# Reading a minibinder interface through its mutations

The target, a small peptidoglycan-associated lipoprotein from Salipaludibacillus: MSRMLLIIFMSSCFYLTSCGSQAIVSNYPFLDTDGEEDTAVTILFSDDHDYSTENNYYDALIDVQQKHPNKLSNVNIVSQTDTELVQFYEIEQFPTLLLVDDLEVMLRIEGEKDVTSIYSKLDSTVKKQQERSS

The starting design, an 82-residue minibinder: SEEEEEEEIKEAIIQFLRKMRRILFKKRNRVNEEGGDDEELEKIFKVLQKAKKLIRALLADDDDDDVNFFDVYDEIQEVLFN

Folding the sequences together gives this model.
């Protein structure tokens, strides 16, 4: 009896511990936005060897945060060497900017882009968040 | 040449400001995680805005009276090192 219950219990624990979203928040606490409803998590995946292609992302992020205070988290810069988070969000190129809500990608911008294109996509996504929450 | 030296200095300033901008974003995030108040976070953000303006002015070869390098440099030092 007890050995069969132990085997069933251990098997159940194995299935429960395979949830990747719990593990990712443990290693990256900034993904947990409890208490900041309507605030998207901002993540910029960066190449430490060459971040010259990121300049327009910083410009756009500054402009969006100025227009929409408190709608985006502070920018979380993640290195290409953080393979766990890179693999979790399936990042294929750098830079990549994500807006994330409850681990779900709301916006993905990949590669070198114009400041206007980045700003427009950020602004549109923030406005959609506001409309859904009101 | 004198013109070549001035351009090299300008590029060095732009590169410095771009490196500091990335560091300032990381600092702002760390201050927020440590429970910094809104005034402290806004101070860092204002420095980010000034650095952005200065980079734009240097790239456009435009003289922006609102922003100069020594003022931005001093503000960066204050924010990063108290």
């Amino acid at each position: 009896m007890s050995r069969m219950l132990l085997i069933i219990f251990m098997s159940s624990c194995f299935y429960l511990t395979s949830c990747g979203s719990q593990a990712i928040v443990s290693n990256y606490p900034f993904l947990d936005t409890d208490g900041e409803e309507d605030t998207a998590v901002t993540i910029l995946f960066s190449d430490d060897h060459d971040y010259s292609t990121e300049n327009n992302y910083y410009d756009a992020l500054i402009d969006v945060q100025q227009k929409h205070p408190n709608k985006l988290s502070n920018v979380n810069i993640v290195s290409q060497t953080d393979t766990e988070l890179v693999q979790f969000y399936e990042i294929e190129q750098f830079p990549t900017l994500l807006l994330v809500d409850d681990l779900e990608v709301m916006l993905r911008i990949e590669g070198e882009k114009d400041v206007t294109s980045i700003y427009s996509k950020l602004d549109s996504t923030v406005k959609k968040q506001q409309e859904r929450s009101s | 040449s004198e013109e070549e030296e001035e351009e090299e200095i300008k590029e060095a300033i732009i590169q410095f400001l771009r490196k500091m901008r990335r560091i300032l974003f990381k600092k702002r995030n760390r201050v927020n995680e440590e429970g910094g108040d809104d005034e402290e976070l806004e101070k860092i953000f204002k420095v980010l805005q000034k650095a952005k303006k200065l980079i734009r002015a240097l790239l456009a070869d435009d003289d922006d009276d609102d922003v100069n390098f020594f003022d931005v440099y001093d503000e960066i030092q204050e924010v990063l090192f108290n």

The site centers on a helical stretch of the target carrying Asn55, Tyr58, Asp59, Ile62 and Gln66, flanked by Asp48 and Tyr51 and by the segment from Asn74 to Ile77. The binder meets it with two helices. All structures and outcomes here are computed predictions, and real binding may differ. Each trial is compared with the parent, the best design up to that point.

1. What happens when the binder's arginine 21 goes to alanine and phenylalanine 45 to histidine? The modelled interface deteriorates sharply, leaving no reliable pose. In the parent, Arg21 hydrogen-bonds to the target's Asn55, lies against Tyr58 and pairs with Asp59, while Phe45 rests on the target's Ile62, Gln65 and Gln66. Alanine removes the charge and histidine is more polar, so either could be responsible.

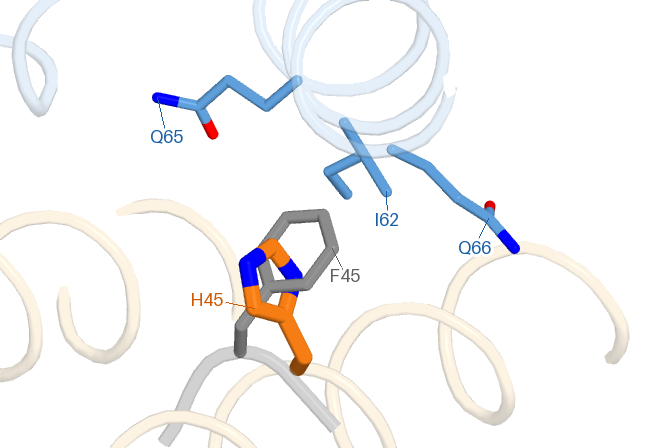
Phenylalanine 45 to histidine beside the target's Ile62, Gln65 and Gln66, with the old side chain gray, the new one orange and target residues blue. Here and below, any dashes link polar atoms that lie close in one sampled model; a bond that most other predictions lack is treated as absent in the text.

2. How about lysine 19 to phenylalanine with leucine 48 to arginine? Predicted binding is greatly reduced. The parent's Lys19, on the first helix, only grazes the target's Tyr51, and Leu48, on the second, only grazes its Ile62. The variant has no dependable placement, and this pair alone cannot show which mutation matters.

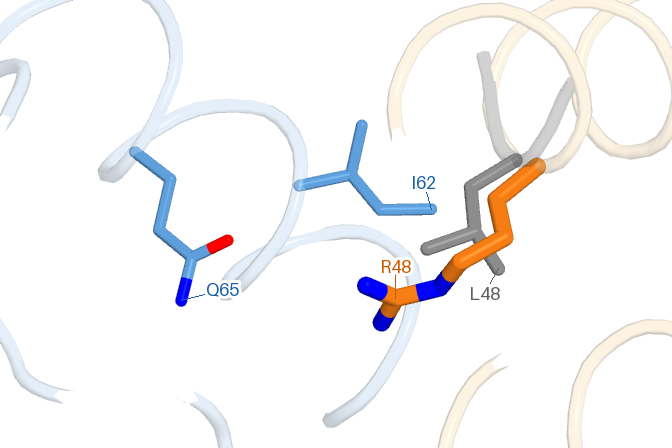
Leucine 48 to arginine, overlaid on the parent's pose, near the target's Ile62 and Gln65.

3. What does phenylalanine 45 to tyrosine do alone? It brings a large predicted loss, with no convincing pose. Tyrosine adds just a hydroxyl, which suggests that the spot against the target's Ile62, Gln65 and Gln66 has little tolerance for extra length or polarity.

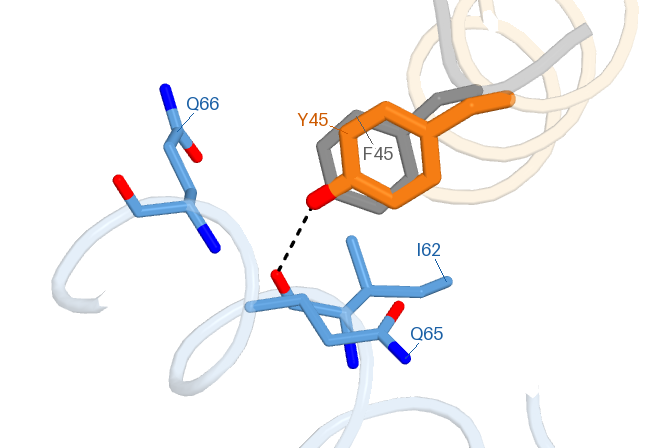
Phenylalanine 45 to tyrosine, with the target's Ile62, Gln65 and Gln66.

4. Does changing arginine 28 to lysine, on the first helix, matter? Predicted binding is essentially unchanged, and the parent stays. Lysine keeps the hydrogen bond to the target's Asn74 but gives up arginine's packing there and its bond to Gln65. Those extra contacts appear dispensable.

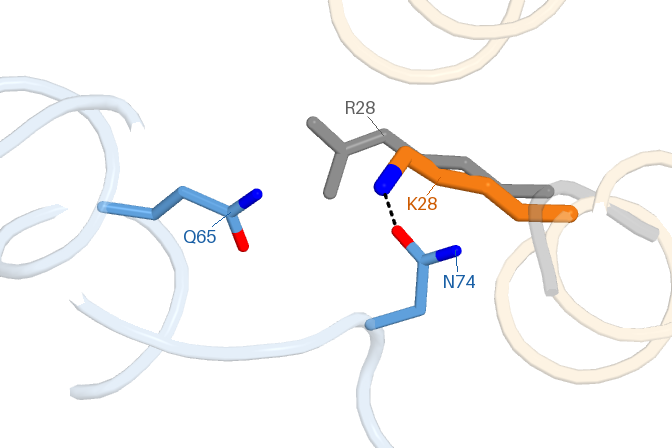
Arginine 28 to lysine, with the target's Gln65 and Asn74.

5. And leucine 48 to arginine by itself? The modelled interface deteriorates badly, and the binder finds no reliable position. This mutation is therefore enough to account for trial 2. Leucine's touch on the target's Ile62 is light, but a long, charged replacement probably sits poorly beside that hydrophobic side chain.

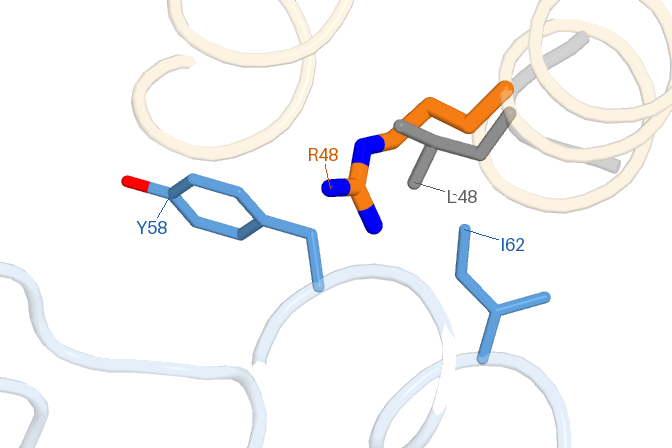
Leucine 48 to arginine, overlaid on the parent's pose, near the target's Tyr58 and Ile62.

6. What follows from arginine 21 to aspartate plus phenylalanine 45 to arginine? A large predicted loss, without a trustworthy pose. Aspartate would put a negative charge near the target's Asp59, Arg21's former salt-bridge partner, and arginine would replace the ring on its Ile62 with a charged group. Both are plausible causes, and they cannot be separated here.

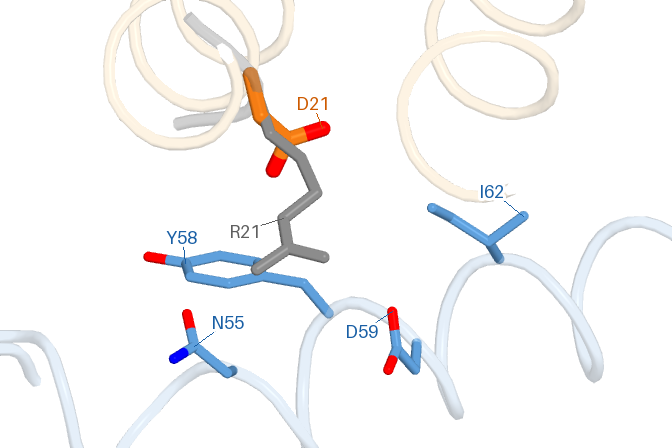
Arginine 21 to aspartate, overlaid on the parent's pose, with the target's Asn55, Tyr58, Asp59 and Ile62.

7. How does arginine 22 to tryptophan fare? Predicted binding is sharply reduced, and no firm pose emerges. The parent's Arg22 reaches from the first helix past the target's Tyr51 and Ile77 to hydrogen-bond with Ser46 and pair with Asp48. A broad, rigid ring may not fit where that flexible chain does.

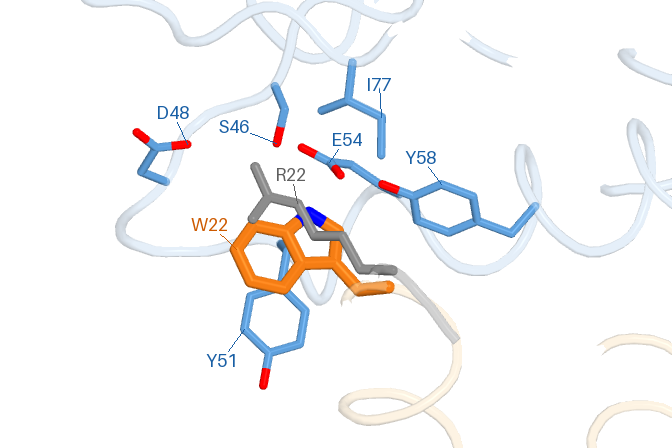
Arginine 22 to tryptophan, amid the target's Ser46, Asp48, Tyr51, Glu54, Tyr58 and Ile77.

8. What about phenylalanine 25 to tryptophan, a turn along that helix? The modelled interface deteriorates, and the pose becomes uncertain. The parent's Phe25 nestles against the target's Tyr58, Ile62 and Val75. That hydrophobic patch suits an aromatic ring, but tryptophan is presumably too large.

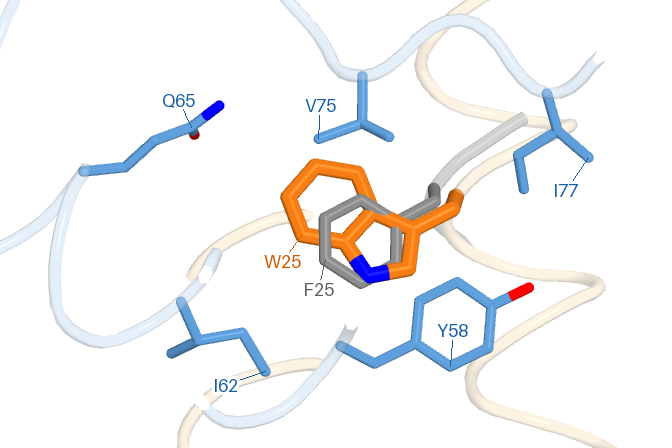
Phenylalanine 25 to tryptophan, with the target's Tyr58, Ile62, Gln65, Val75 and Ile77.

9. Where does arginine 22 to valine lead? To about the same predicted binding, so the parent is kept. Valine loses the polar links to the target's Ser46 and Asp48 and the contact with Ile77, and settles against Tyr51 and Tyr58. Since the charge can go, tryptophan's problem was more likely its bulk.

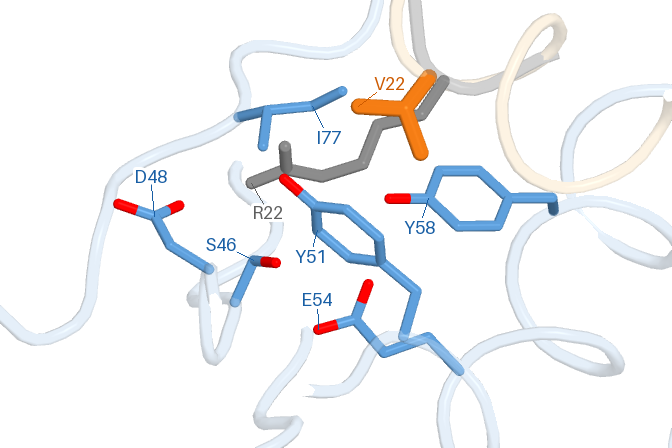
Arginine 22 to valine, amid the target's Ser46, Asp48, Tyr51, Glu54, Tyr58 and Ile77.

10. What if phenylalanine 25 goes to lysine and lysine 26 to isoleucine? The predicted loss is large, with no credible placement. The first mutation brings charge to the target's hydrophobic patch, and the second replaces a side chain lying on its Ile77. Chemistry points toward Lys25, though neither mutation is tested alone.

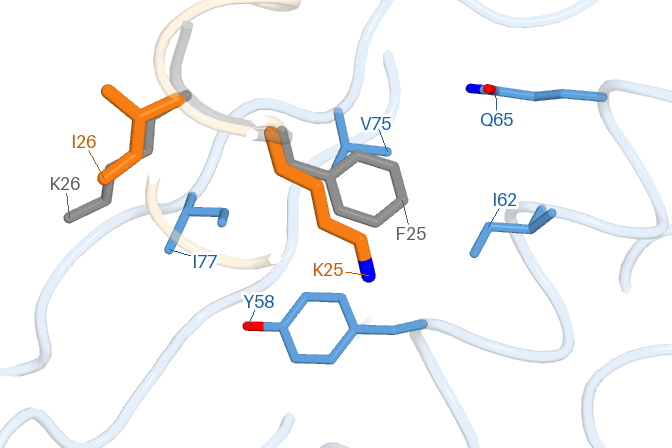
Phenylalanine 25 to lysine and lysine 26 to isoleucine, overlaid on the parent's pose, with the target's Tyr58, Ile62, Gln65, Val75 and Ile77.

11. Does aspartate 65 to serine, in a binder loop, have an effect? Predicted binding holds level, and the mutation is left behind. Neither side chain makes a lasting contact with the target.

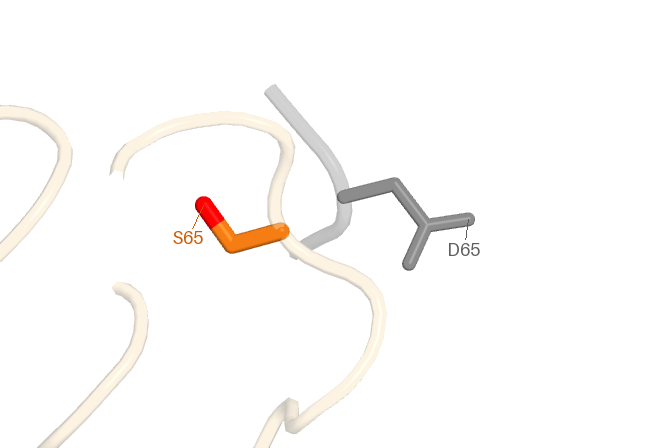
Aspartate 65 to serine, with no target residue close enough to draw.

12. What comes of glutamine 49 to alanine, on the second helix? The modelled interface improves, and this becomes the parent. Glutamine's hydrogen bond to the target's Gln66 gives way to alanine's faint contact with Ile62 and Gln66. Elsewhere, the binder's Arg22 gains a salt bridge to the target's Glu54, while its Asn29 stops packing on Asn74. A small, helix-favoring residue may let the binder seat itself better.

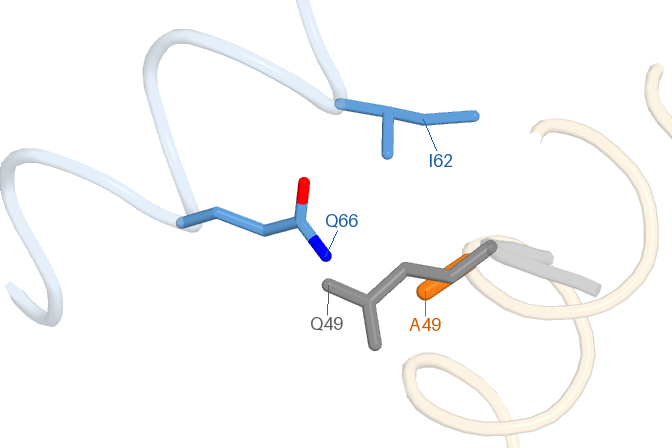
Glutamine 49 to alanine, with the target's Ile62 and Gln66.

13. How do arginine 18 to asparagine and asparagine 32 to histidine work together? Predicted binding is improved, and both are carried forward. Like arginine, Asn18 lies against the target's Asn55, and it adds Tyr58. His32 still packs on the target's Asn74 but loses the hydrogen bond. The binder's Lys19, Phe25 and Asn29 pick up packing on Tyr51, Ile77 and Asn74 respectively, while its Arg22 leaves Glu54 and Tyr58. Closer packing may explain the gain, but neither mutation can claim it alone.

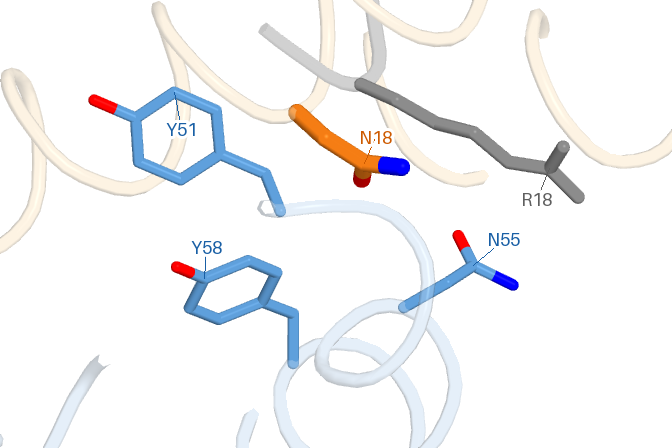
Arginine 18 to asparagine, with the target's Tyr51, Asn55 and Tyr58.

14. What is the effect of leucine 59 to asparagine, on the second helix? A predicted loss, so the parent stands. Leucine brushes the target's Asn55, whereas asparagine has no stable contact. The binder's Asn18 and Arg21 both come off the target's Tyr58, with Asn18 shifting toward Ser52 and a hydrogen bond to Asn55. Leucine may help hold the binder's helices in position.

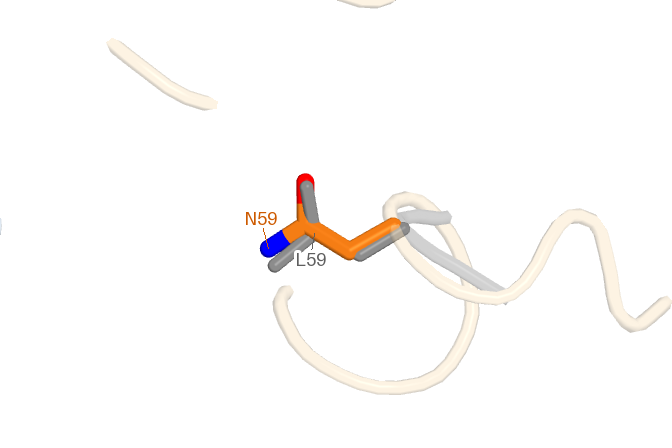
Leucine 59 to asparagine, with the old binder overlaid on the new pose and no target residue close enough to draw.

15. And asparagine 29 to alanine, on the first helix? The result is a predicted gain and a new parent. Asparagine packs on the target's Asn74 and hydrogen-bonds to Asn76, while alanine merely skims these and Val75. The binder's Arg22 regains Glu54 and Tyr58, and its Asn18 trades Tyr58 for a hydrogen bond to Asn55. Its Arg21 and Arg28 lose their bonds to Asn55 and Gln65 respectively. The contacts give no clear explanation, though alanine may again help the helix settle.

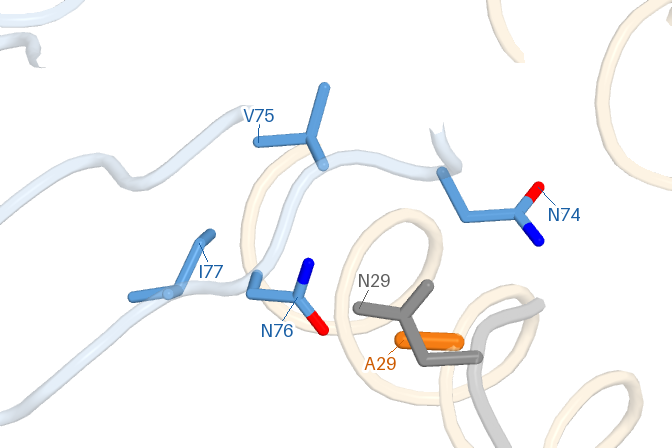
Asparagine 29 to alanine, with the target's Asn74, Val75, Asn76 and Ile77.

16. Does glutamate 33 to asparagine shift anything? Predicted binding is about the same, and the parent is retained. A glancing contact with the target's Pro29 becomes an equally light one with Asn76, as might be expected at the interface's rim.

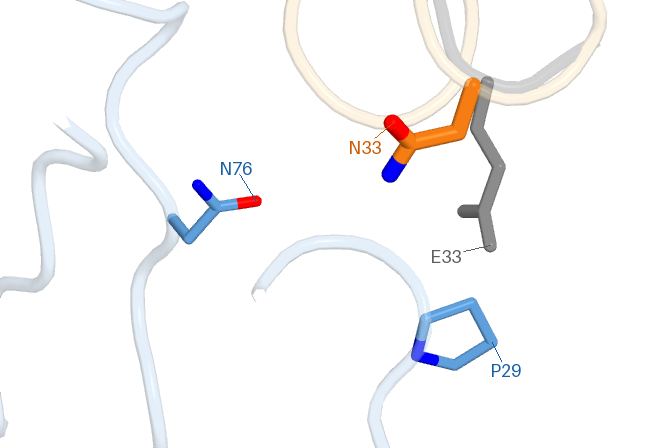
Glutamate 33 to asparagine, with the target's Pro29 and Asn76.

17. What about glutamate 33 to arginine? The modelled interface is effectively unchanged, so the parent remains. Arginine loses the touch on the target's Pro29 and finds no steady partner, suggesting that charge matters little here.

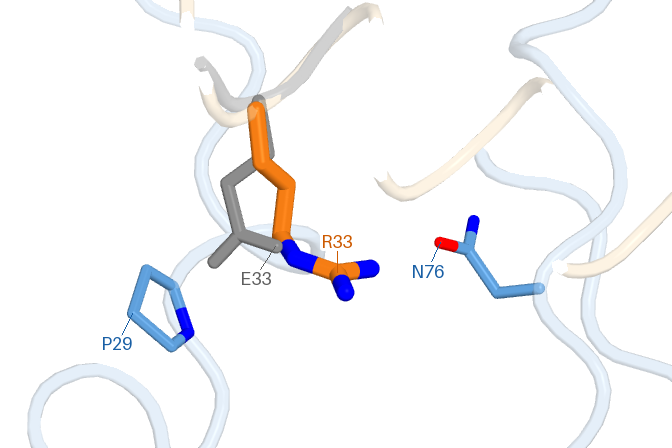
Glutamate 33 to arginine, with the target's Pro29 and Asn76.

The best design comes from trial 15 and carries glutamine 49 to alanine, arginine 18 to asparagine, asparagine 32 to histidine and asparagine 29 to alanine. Its predicted binding is greatly improved over the start, with a confidently modelled interface.

Its sequence: SEEEEEEEIKEAIIQFLNKMRRILFKKRARVHEEGGDDEELEKIFKVLAKAKKLIRALLADDDDDDVNFFDVYDEIQEVLFN

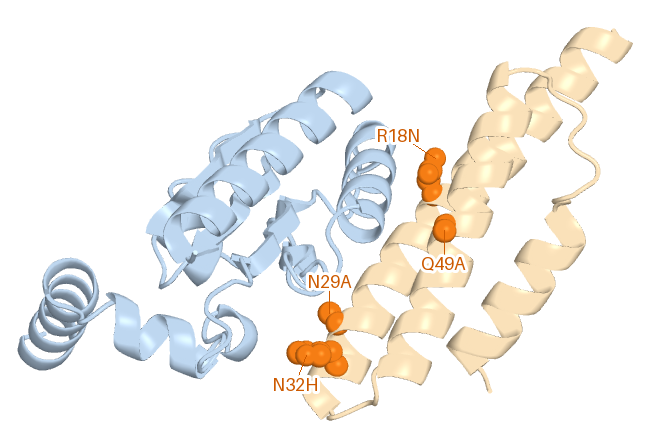
The final complex, with the target pale blue, the binder pale orange and side chains that differ from the start as orange spheres.

For this target, the predictions favor a hydrophobic center: binder Phe25 on the target's Tyr58, Ile62, Val75 and Ile77, with binder Phe45 and Leu48 also on Ile62. Around it, the binder's Arg21 pairs with the target's Asp59, Lys52 with Asp63, and Arg22 with Asp48 and Glu54, although valine also serves at 22 and the need for Arg21 and Lys52 is never tested in isolation.

At the edges, the predictions favor alanine at binder positions 29 and 49, even at the cost of hydrogen bonds, along with Leu59 and the pairing of Asn18 with His32. Position 28 accepts arginine or lysine, and positions 33 and 65 tolerate the changes tried. The substitutions to avoid in the binder are tryptophan at 22 or 25, tyrosine at 45, arginine at 48 and asparagine at 59.